# Mutational review of a minibinder against an HD domain-containing protein

The target is an HD domain-containing protein from Verrucomicrobiae, possibly one domain of it.

Target sequence: MLTSSELPLWQLVTARFRLGAHSDHGPRHWRTVLRNGLYLCRHHAADEEVIRFFALFHDSCRENEYRDPQHGLRGAQLALEFREAGHYQLDDTRMGLLVTACEIHNGAAPQSDPTLAVCLDADRLDLGRVGITPDPARLSTSTARDIAARLAWHELESK

Starting binder: SKVTQKEYDEMLELQEYVENGEYKKAEKLIKKILKKAPEDAKLQVQFALEFVQNGSYDVLAFQVMLMVKVMKRKLQQ

The two are predicted to dock like this:
């Protein structure tokens, strides 16, 4: 659930997004990653604020819908740039988690750190949008693995 | 956690190795730093080691730059 205090930041990032509103990696996807991440935060001791920024920034600097191996790094760089410019606040330790999550999200093996785990899973649970069924073996949290193993995608929509 | 001047200087040395492309020296120094890394920095240092070992040098440079910034702020506190 996107808060009113987050909306200006989301509008700024959306306005510069190169692929347009209908991209498979655009704002609709970012909102789905946020929904998935907030759901997983109810079941794991992850940093919700980091997950909120990850949802926004992780794909924000994509240059195409296909192979874009540097997009995670560019997303991390944008997140740092926007914090330095004063568009949001996040202390340095938590910024490290955000940057790492963005940098590794595309290809990383499952993660044991709960914040990284939720970030990666929140993203991978939306693979259905591009015709890919998420593989439980590529998911980090027990909650996401169980959802994927049971094909229980509707649970991510529950409050 | 607190940061000493010696630890900060060590991270600056790492940044120099990475900027100069001296990745074997960078890897050796990362391993040394990892042995004594505090819990709140250990994850980032572990990823720096992974990046240098996998040849992901541009992400390594970014991670090291961020670690330098964090340590500088902590040293000044």
């Amino acid at each position: 659930m996107l808060t009113s205090s987050e909306l200006p930041l989301w509008q700024l990032v959306t306005a510069r997004f190169r692929l347009g509103a209908h991209s498979d990696h655009g704002p609709r996807h970012w909102r789905t990653v946020l929904r998935n991440g907030l759901y997983l935060c109810r079941h794991h001791a992850a940093d919700e604020e980091v997950i909120r920024f990850f949802a926004l920034f992780h794909d924000s600097c994509r240059e195409n819908e296909y192979r874009d191996p540097q997009h995670g790094l560019r997303g991390a760089q944008l997140a740092l740039e926007f914090r330095e410019a004063g568009h949001y606040q996040l202390d340095d330790t938590r910024m490290g988690l955000l940057v790492t999550a963005c940098e590794i999200h595309n290809g990383a093996a499952p993660q044991s750190d709960p914040t990284l785990a939720v970030c990666l899973d929140a993203d991978r649970l939306d693979l259905g949008r591009v015709g890919i069924t998420p593989d439980p073996a590529r998911l980090s949290t027990s909650t996401a693995r169980d959802i994927a193993a049971r094909l229980a995608w509707h649970e991510l929509e529950s409050k | 956690s607190k940061v000493t001047q010696k630890e900060y200087d060590e991270m600056l040395e790492l940044q120099e190795y990475v900027e100069n492309g001296e990745y074997k020296k960078a890897e050796k120094l990362i391993k040394k730093i990892l042995k004594k890394a505090p819990e709140d920095a250990k994850l980032q240092v572990q990823f720096a080691l992974e990046f240098v070992q996998n040849g992901s040098y541009d992400v390594l440079a970014f991670q090291v730059m961020l670690m330098v910034k964090v340590m500088k702020r902590k040293l000044q506190q």

All structures and effects on binding described here are computed estimates, with no experimental test behind them.

1. The first trial changes binder valine 59 to asparagine and phenylalanine 62 to methionine. Val59 touches target Leu73, while Phe62 rests against target Leu73, Ala76, Gln77, Leu80 and Val99. Relative to the starting design, the pair is expected to hurt binding greatly. No reliable pose emerges; a flexible chain may cover this largely nonpolar patch less well than a ring.

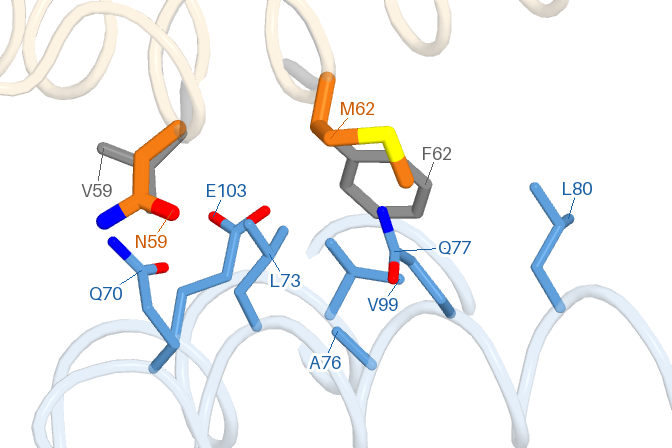
Phenylalanine 62 to methionine and valine 59 to asparagine, overlaid on the earlier pose near target Leu73, Leu80 and Val99, with old side chains gray, new ones orange and target residues blue. Each close-up shows one of several predicted models, with close polar atoms joined by dashes; the text counts only contacts that most of the models share.

2. Phenylalanine 47 to glutamine accompanies arginine 73 to tyrosine. Phe47 lies against target Thr100, Ile104 and Leu116, and Arg73 forms a salt bridge with target Asp92. The result is computed to be highly unfavorable. The binder's placement becomes uncertain, plausibly because nonpolar packing and a charge pair go together.

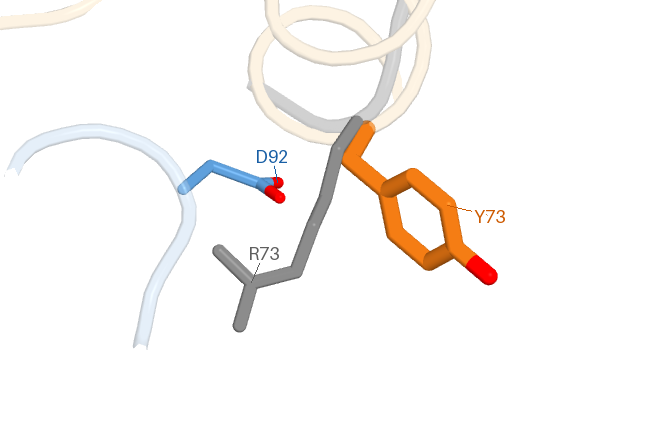
Arginine 73 to tyrosine, overlaid on the earlier pose beside target Asp92.

3. This trial takes glutamine 63 to tryptophan and lysine 69 to aspartate. Gln63 hydrogen-bonds to target Thr100 and touches Glu103; Lys69 pairs with target Glu84. A large loss in binding is expected. The model settles on no clear arrangement, but tryptophan could crowd the site and aspartate could repel Glu84.

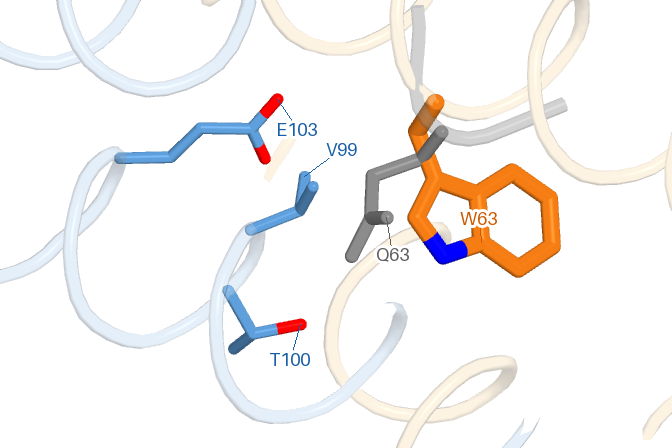
Glutamine 63 to tryptophan near target Val99, Thr100 and Glu103.

4. Aspartate 40 to leucine is paired with phenylalanine 62 to asparagine. Asp40 only grazes target Thr93, whereas Phe62 covers the target patch around Leu73 and Leu80. The mutations are expected to hurt. With no dependable pose, the cause is unclear, though small, polar asparagine seems ill suited to that patch.

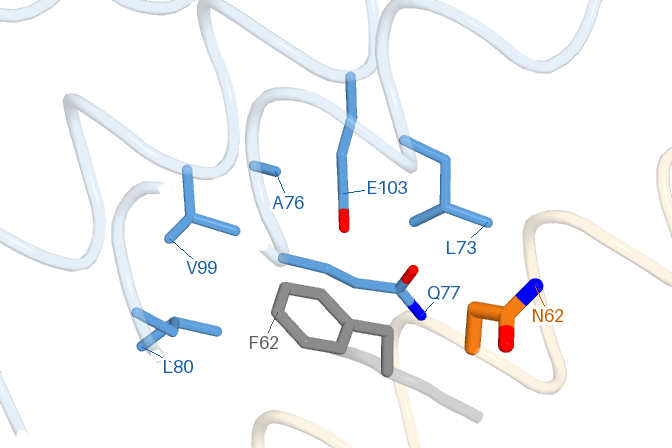
Phenylalanine 62 to asparagine near target Leu73, Leu80 and Val99.

5. The mutations are phenylalanine 62 to tyrosine, on the same patch, and valine 70 to histidine, where valine leans on target Asp92. They are computed to be strongly unfavorable, and the docking is unresolved. Tyrosine's hydroxyl may be awkward to bury, but histidine could equally be responsible.

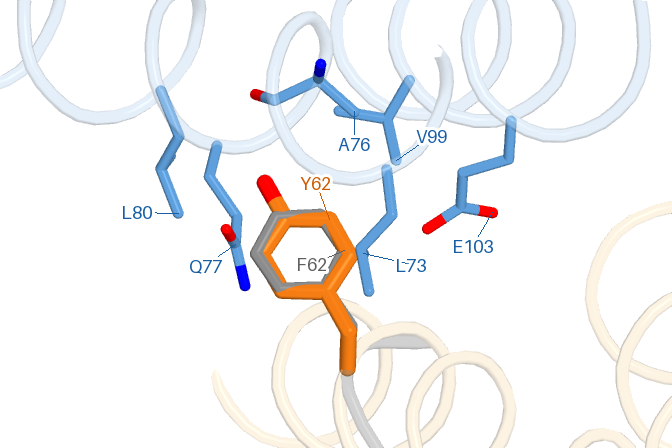
Phenylalanine 62 to tyrosine, overlaid on the earlier pose near target Leu73, Gln77 and Leu80.

6. Next come phenylalanine 47 to arginine and phenylalanine 51 to tyrosine. Both original rings touch target Ile104, and Phe47 also reaches Thr100 and Leu116. The pair is expected to hurt considerably. No trustworthy complex results, perhaps because burying a charge beside these nonpolar residues is costly.

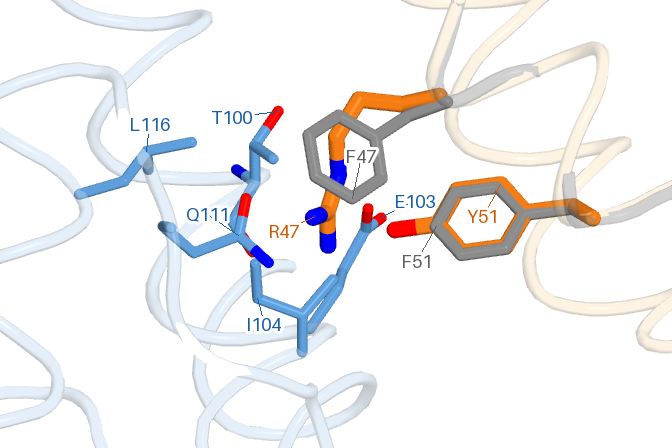
Phenylalanine 47 to arginine and phenylalanine 51 to tyrosine, overlaid on the earlier pose near target Thr100, Ile104 and Leu116.

7. Glutamine 44 to phenylalanine joins glutamine 63 to histidine. Gln44 skims target Gly96 and Thr100, while Gln63 hydrogen-bonds to Thr100 and touches Glu103. The combination is expected to help greatly and replaces the starting binder as the best design so far. Phe44 settles on target Gly96, His63 hydrogen-bonds to target Glu103, and the binder's Phe51 now touches Glu103 too. Glycine leaves room for a ring, and histidine can donate a hydrogen bond to a carboxylate, so either mutation may contribute.

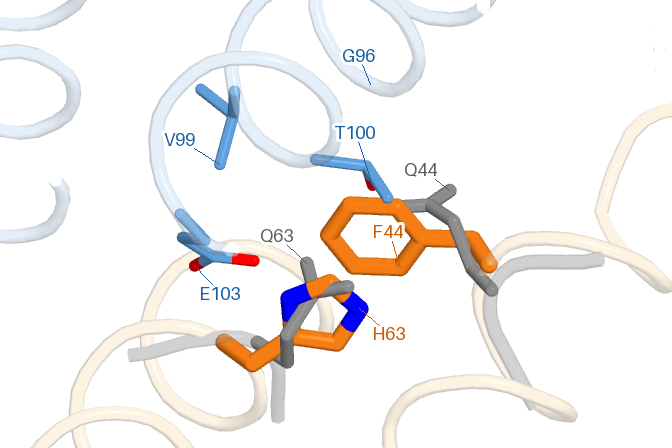
Glutamine 63 to histidine and glutamine 44 to phenylalanine near target Gly96, Thr100 and Glu103.

8. On the design carrying Phe44 and His63, this trial changes lysine 69 to phenylalanine and arginine 73 to asparagine. The originals form salt bridges with target Glu84 and Asp92 respectively, although Arg73 also sits near the positively charged target Arg83. The outcome is computed to be very unfavorable. Phe69 makes only glancing contact and Asn73 hydrogen-bonds to Asp92, apparently too little to replace the charge pairs.

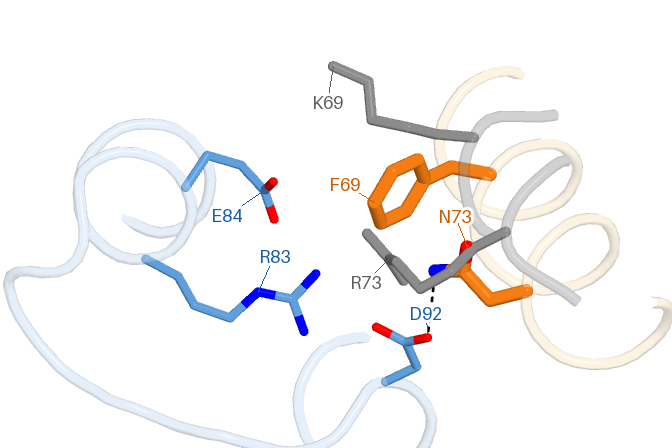
Arginine 73 to asparagine and lysine 69 to phenylalanine near target Arg83, Glu84 and Asp92.

9. Aspartate 40 to glycine comes with phenylalanine 51 to leucine. Asp40 brushes target Thr93, and Phe51 lies on target Glu103 and Ile104. Binding is expected to suffer badly. Gly40 remains peripheral, Leu51 holds no lasting contact, and the binder's His63 loses its packing on Glu103. Leucine may lack the necessary reach, and glycine may also loosen the binder's helix.

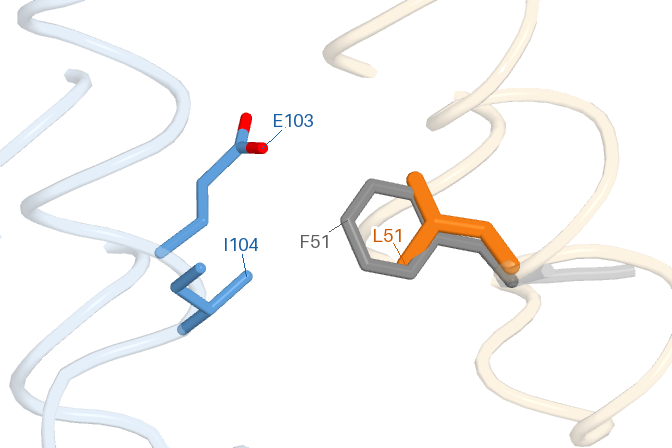
Phenylalanine 51 to leucine near target Glu103 and Ile104.

10. Here the mutations are valine 59 to threonine and leucine 66 to phenylalanine. Val59 touches target Leu73 and Glu103; Leu66 touches target Leu80 and Val99. The pair is computed to be favorable, making this the best design so far. Thr59 keeps only the Glu103 contact, while Phe66 spans target Leu80, Met95 and Gly96, and the binder's Phe44 reaches target Leu97. The larger ring probably fills the space near Gly96 better, though its effect is not separated from threonine's.

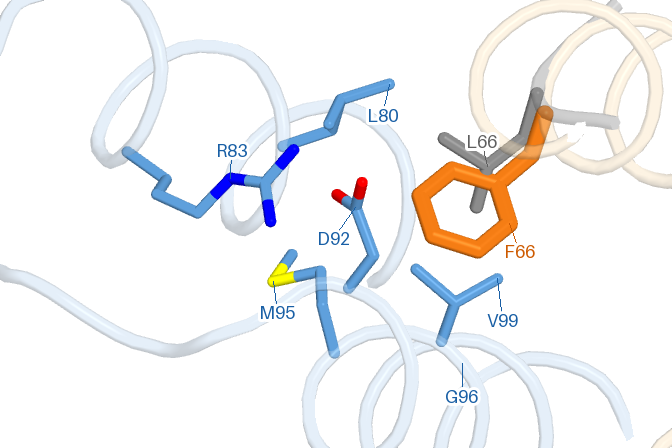
Leucine 66 to phenylalanine near target Leu80, Met95, Gly96 and Val99.

11. With Thr59 and Phe66 carried forward, this trial takes phenylalanine 51 to asparagine and arginine 73 to glutamate. Phe51 covers target Glu103 and Ile104, and Arg73 pairs with target Asp92. The mutations are expected to hurt severely. Asn51 has no stable partner, and Glu73 sets a negative charge beside Asp92, probably turning attraction into repulsion.

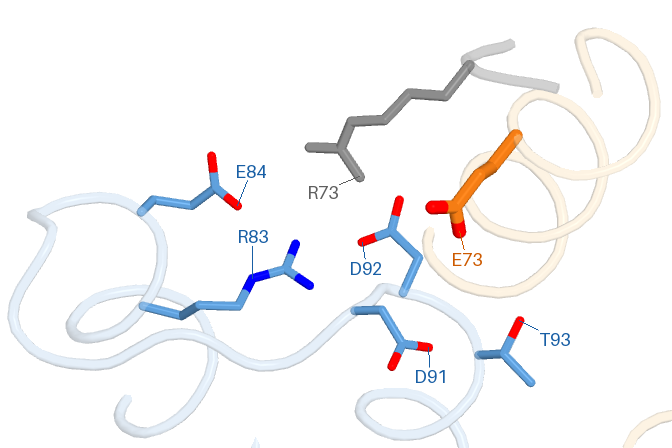
Arginine 73 to glutamate near target Arg83 and Asp92.

12. Valine 70 to phenylalanine and arginine 73 to tyrosine both alter residues meeting target Asp92, through packing and a salt bridge respectively. The change is computed to be unfavorable. Phe70 still rests on Asp92, but Tyr73 hardly reaches it. Extra aromatic bulk seems a poor exchange for a complementary charge.

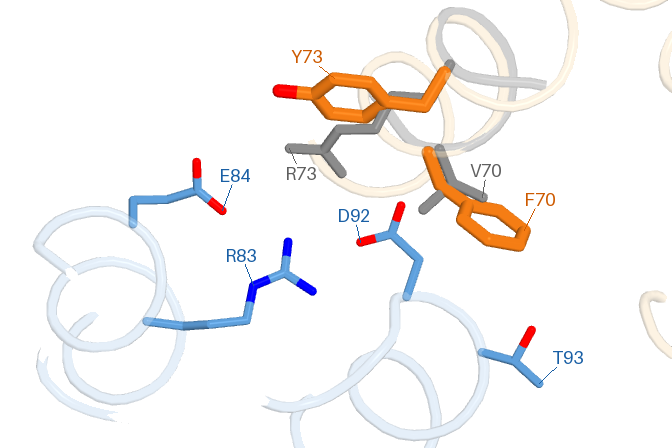
Arginine 73 to tyrosine and valine 70 to phenylalanine near target Asp92 and Thr93.

13. This trial combines phenylalanine 44 to glutamine with phenylalanine 47 to histidine. Phe44 lies on target Gly96 and Leu97; Phe47 touches target Thr100, Ile104, Gln111 and Leu116. The expected effect is about neutral, so the best design so far stands. Gln44 hydrogen-bonds to the target's Gly96 backbone and Thr100, while His47 stays against Thr100 and Ile104 and hydrogen-bonds to Gln111. These polar bonds may offset the lost packing on Leu97 and Leu116.

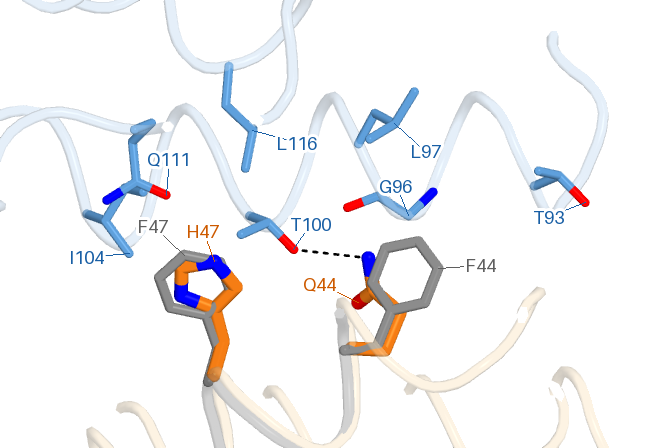
Phenylalanine 47 to histidine and phenylalanine 44 to glutamine near target Gly96, Thr100, Ile104 and Gln111.

14. Phenylalanine 51 to asparagine is tried with arginine 73 to serine, replacing the ring on target Glu103 and Ile104 and the partner of target Asp92. The pair is computed to be markedly unfavorable. Ser73 hydrogen-bonds to Asp92, and Asn51 again makes no persistent contact. As serine is uncharged, a large penalty evidently does not require the repulsion seen in trial 11.

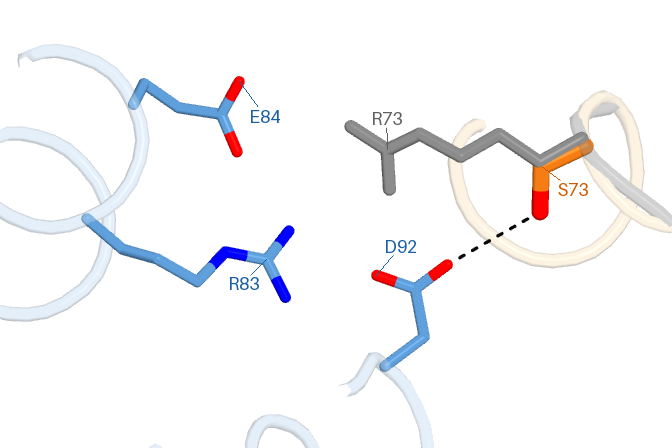
Arginine 73 to serine near target Arg83, Glu84 and Asp92.

15. Leucine 43 to phenylalanine is coupled with phenylalanine 62 to threonine. Leu43 touches target Asp113 and Leu116, and Phe62 spans the target patch from Leu73 to Val99. This is expected to hurt. Phe43 adds target Leu97, while Thr62 touches Leu73 and hydrogen-bonds to Gln77 but leaves target Ala76, Leu80 and Val99. The lost coverage probably outweighs the additions.

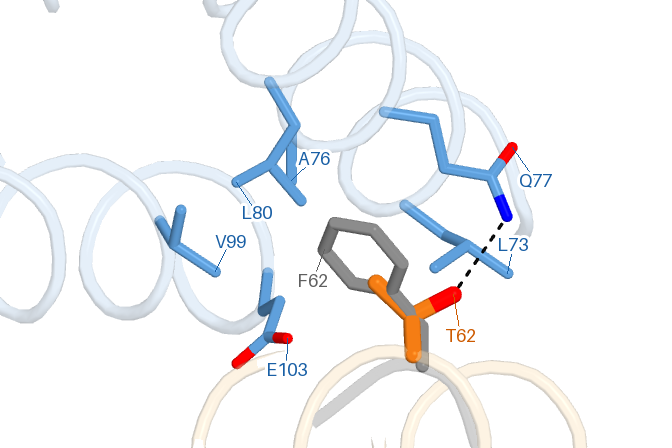
Phenylalanine 62 to threonine near target Leu73, Gln77, Leu80 and Val99.

16. The mutations are phenylalanine 66 to isoleucine and arginine 73 to glutamine. Phe66 meets target Leu80, Met95 and Gly96; Arg73 pairs with target Asp92. The computed effect is unfavorable. Ile66 touches target Leu80 and Val99, Gln73 hydrogen-bonds to the Asp92 backbone, and the binder's Asp58 loses its hydrogen bond to target Gln70. New packing elsewhere apparently cannot make up for that bond, the ring and the charge.

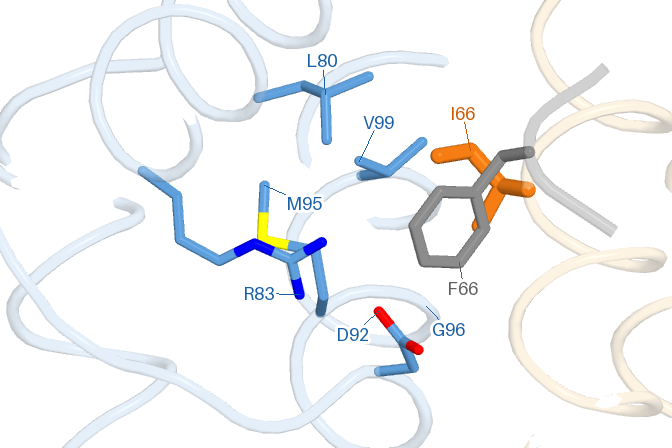
Phenylalanine 66 to isoleucine near target Leu80, Met95, Gly96 and Val99.

17. Phenylalanine 44 to arginine goes with histidine 63 to methionine. Phe44 rests on target Gly96 and Leu97, and His63 hydrogen-bonds to target Glu103. Together they are expected to hurt. Arg44 bonds to target Thr100 and forms a salt bridge with Glu103, but Met63 scarcely meets Glu103, and the binder's Phe51 loses contact with it. Since trial 13 tolerates losing Phe44, histidine's removal is a plausible cause, though unproven.

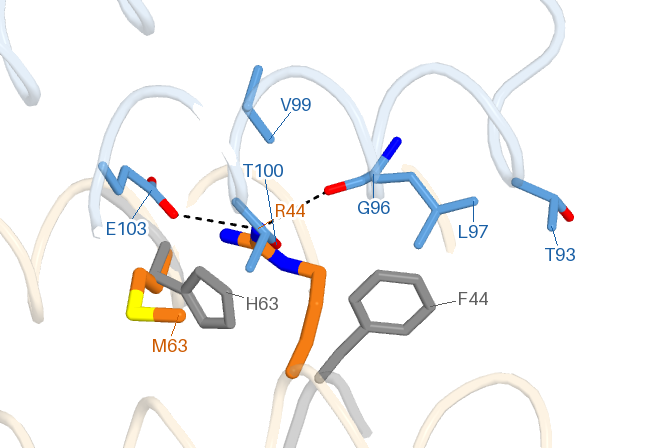
Phenylalanine 44 to arginine and histidine 63 to methionine near target Gly96, Thr100 and Glu103.

18. This trial changes phenylalanine 66 to tryptophan and arginine 73 to leucine. The original ring lies on target Leu80, Met95 and Gly96, and the arginine pairs with target Asp92. The result is computed to be strongly unfavorable. Trp66 keeps the ring's contacts and joins Leu73 of the binder against Asp92, which the binder's Val70 no longer touches. Nonpolar groups around an unpaired carboxylate are probably costly.

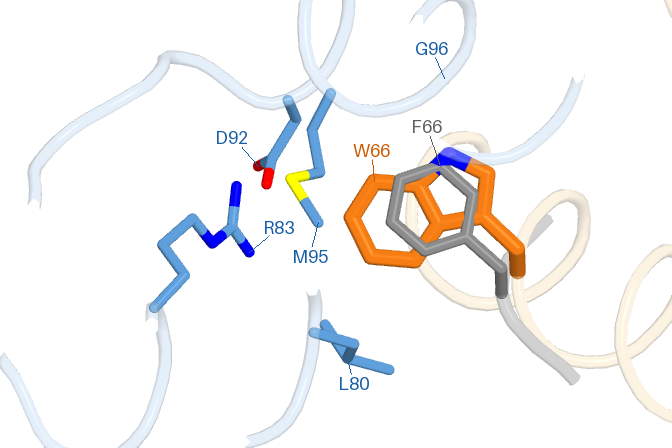
Phenylalanine 66 to tryptophan near target Leu80, Asp92, Met95 and Gly96.

19. Phenylalanine 51 to asparagine is combined with phenylalanine 62 to isoleucine. These rings cover target Glu103 and Ile104, and the target patch around Leu80, respectively. The pair is expected to hurt substantially. Asn51 finds no steady hold, and Ile62 retains only target Leu73 and Gln77, suggesting that neither replacement reaches far enough.

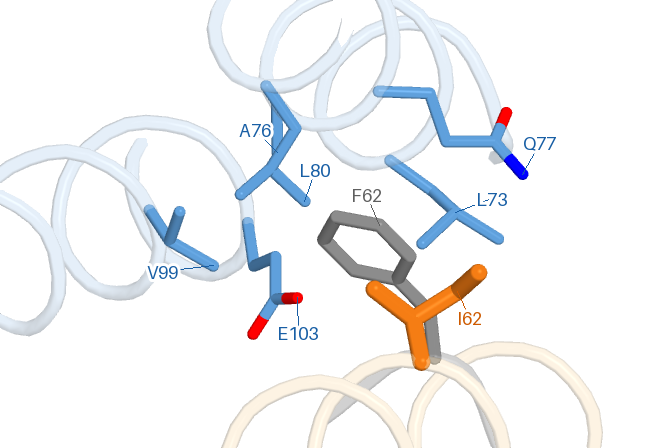
Phenylalanine 62 to isoleucine near target Leu73, Gln77, Leu80 and Val99.

The best design overall comes from trial 10 and carries glutamine 44 to phenylalanine, valine 59 to threonine, glutamine 63 to histidine and leucine 66 to phenylalanine. Its interface is modeled with confidence, and it is predicted to bind far better than the starting design.

Final binder: SKVTQKEYDEMLELQEYVENGEYKKAEKLIKKILKKAPEDAKLFVQFALEFVQNGSYDTLAFHVMFMVKVMKRKLQQ

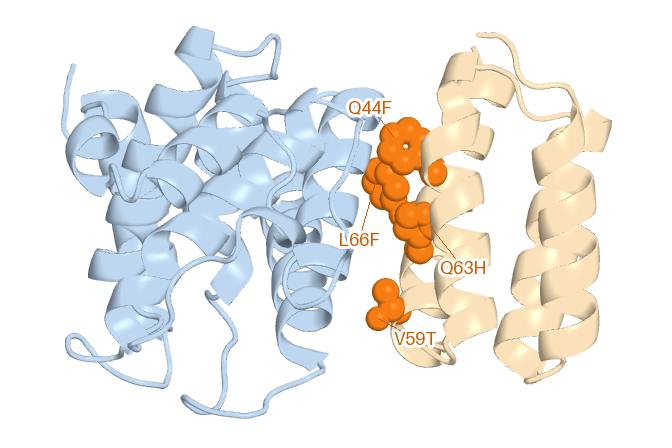
The final complex, with the target pale blue, the binder pale orange and side chains that differ from the start as orange spheres.

The predictions favor aromatic coverage of the target's helices, flanked by polar partners, although paired mutations leave individual contributions uncertain. On the binder, they favor Phe62 over target Leu73, Leu80 and Val99, Phe51 over target Glu103 and Ile104, and Phe66 over target Leu80, Met95 and Gly96. They also favor a hydrogen-bond donor such as His63 facing target Glu103, and a positive charge, Arg73, facing target Asp92. Binder Leu43, Asp58, Thr59 and Val70 supply supporting contacts.

Binder positions 44 and 47 accept either two phenylalanines or glutamine with histidine, where hydrogen bonds appear to replace some packing. The predictions argue against smaller or more polar residues at 51 and 62, arginine at 47, and a neutral or acidic residue at 73. Every variant replacing Lys69, near target Glu84, is also computed to be unfavorable.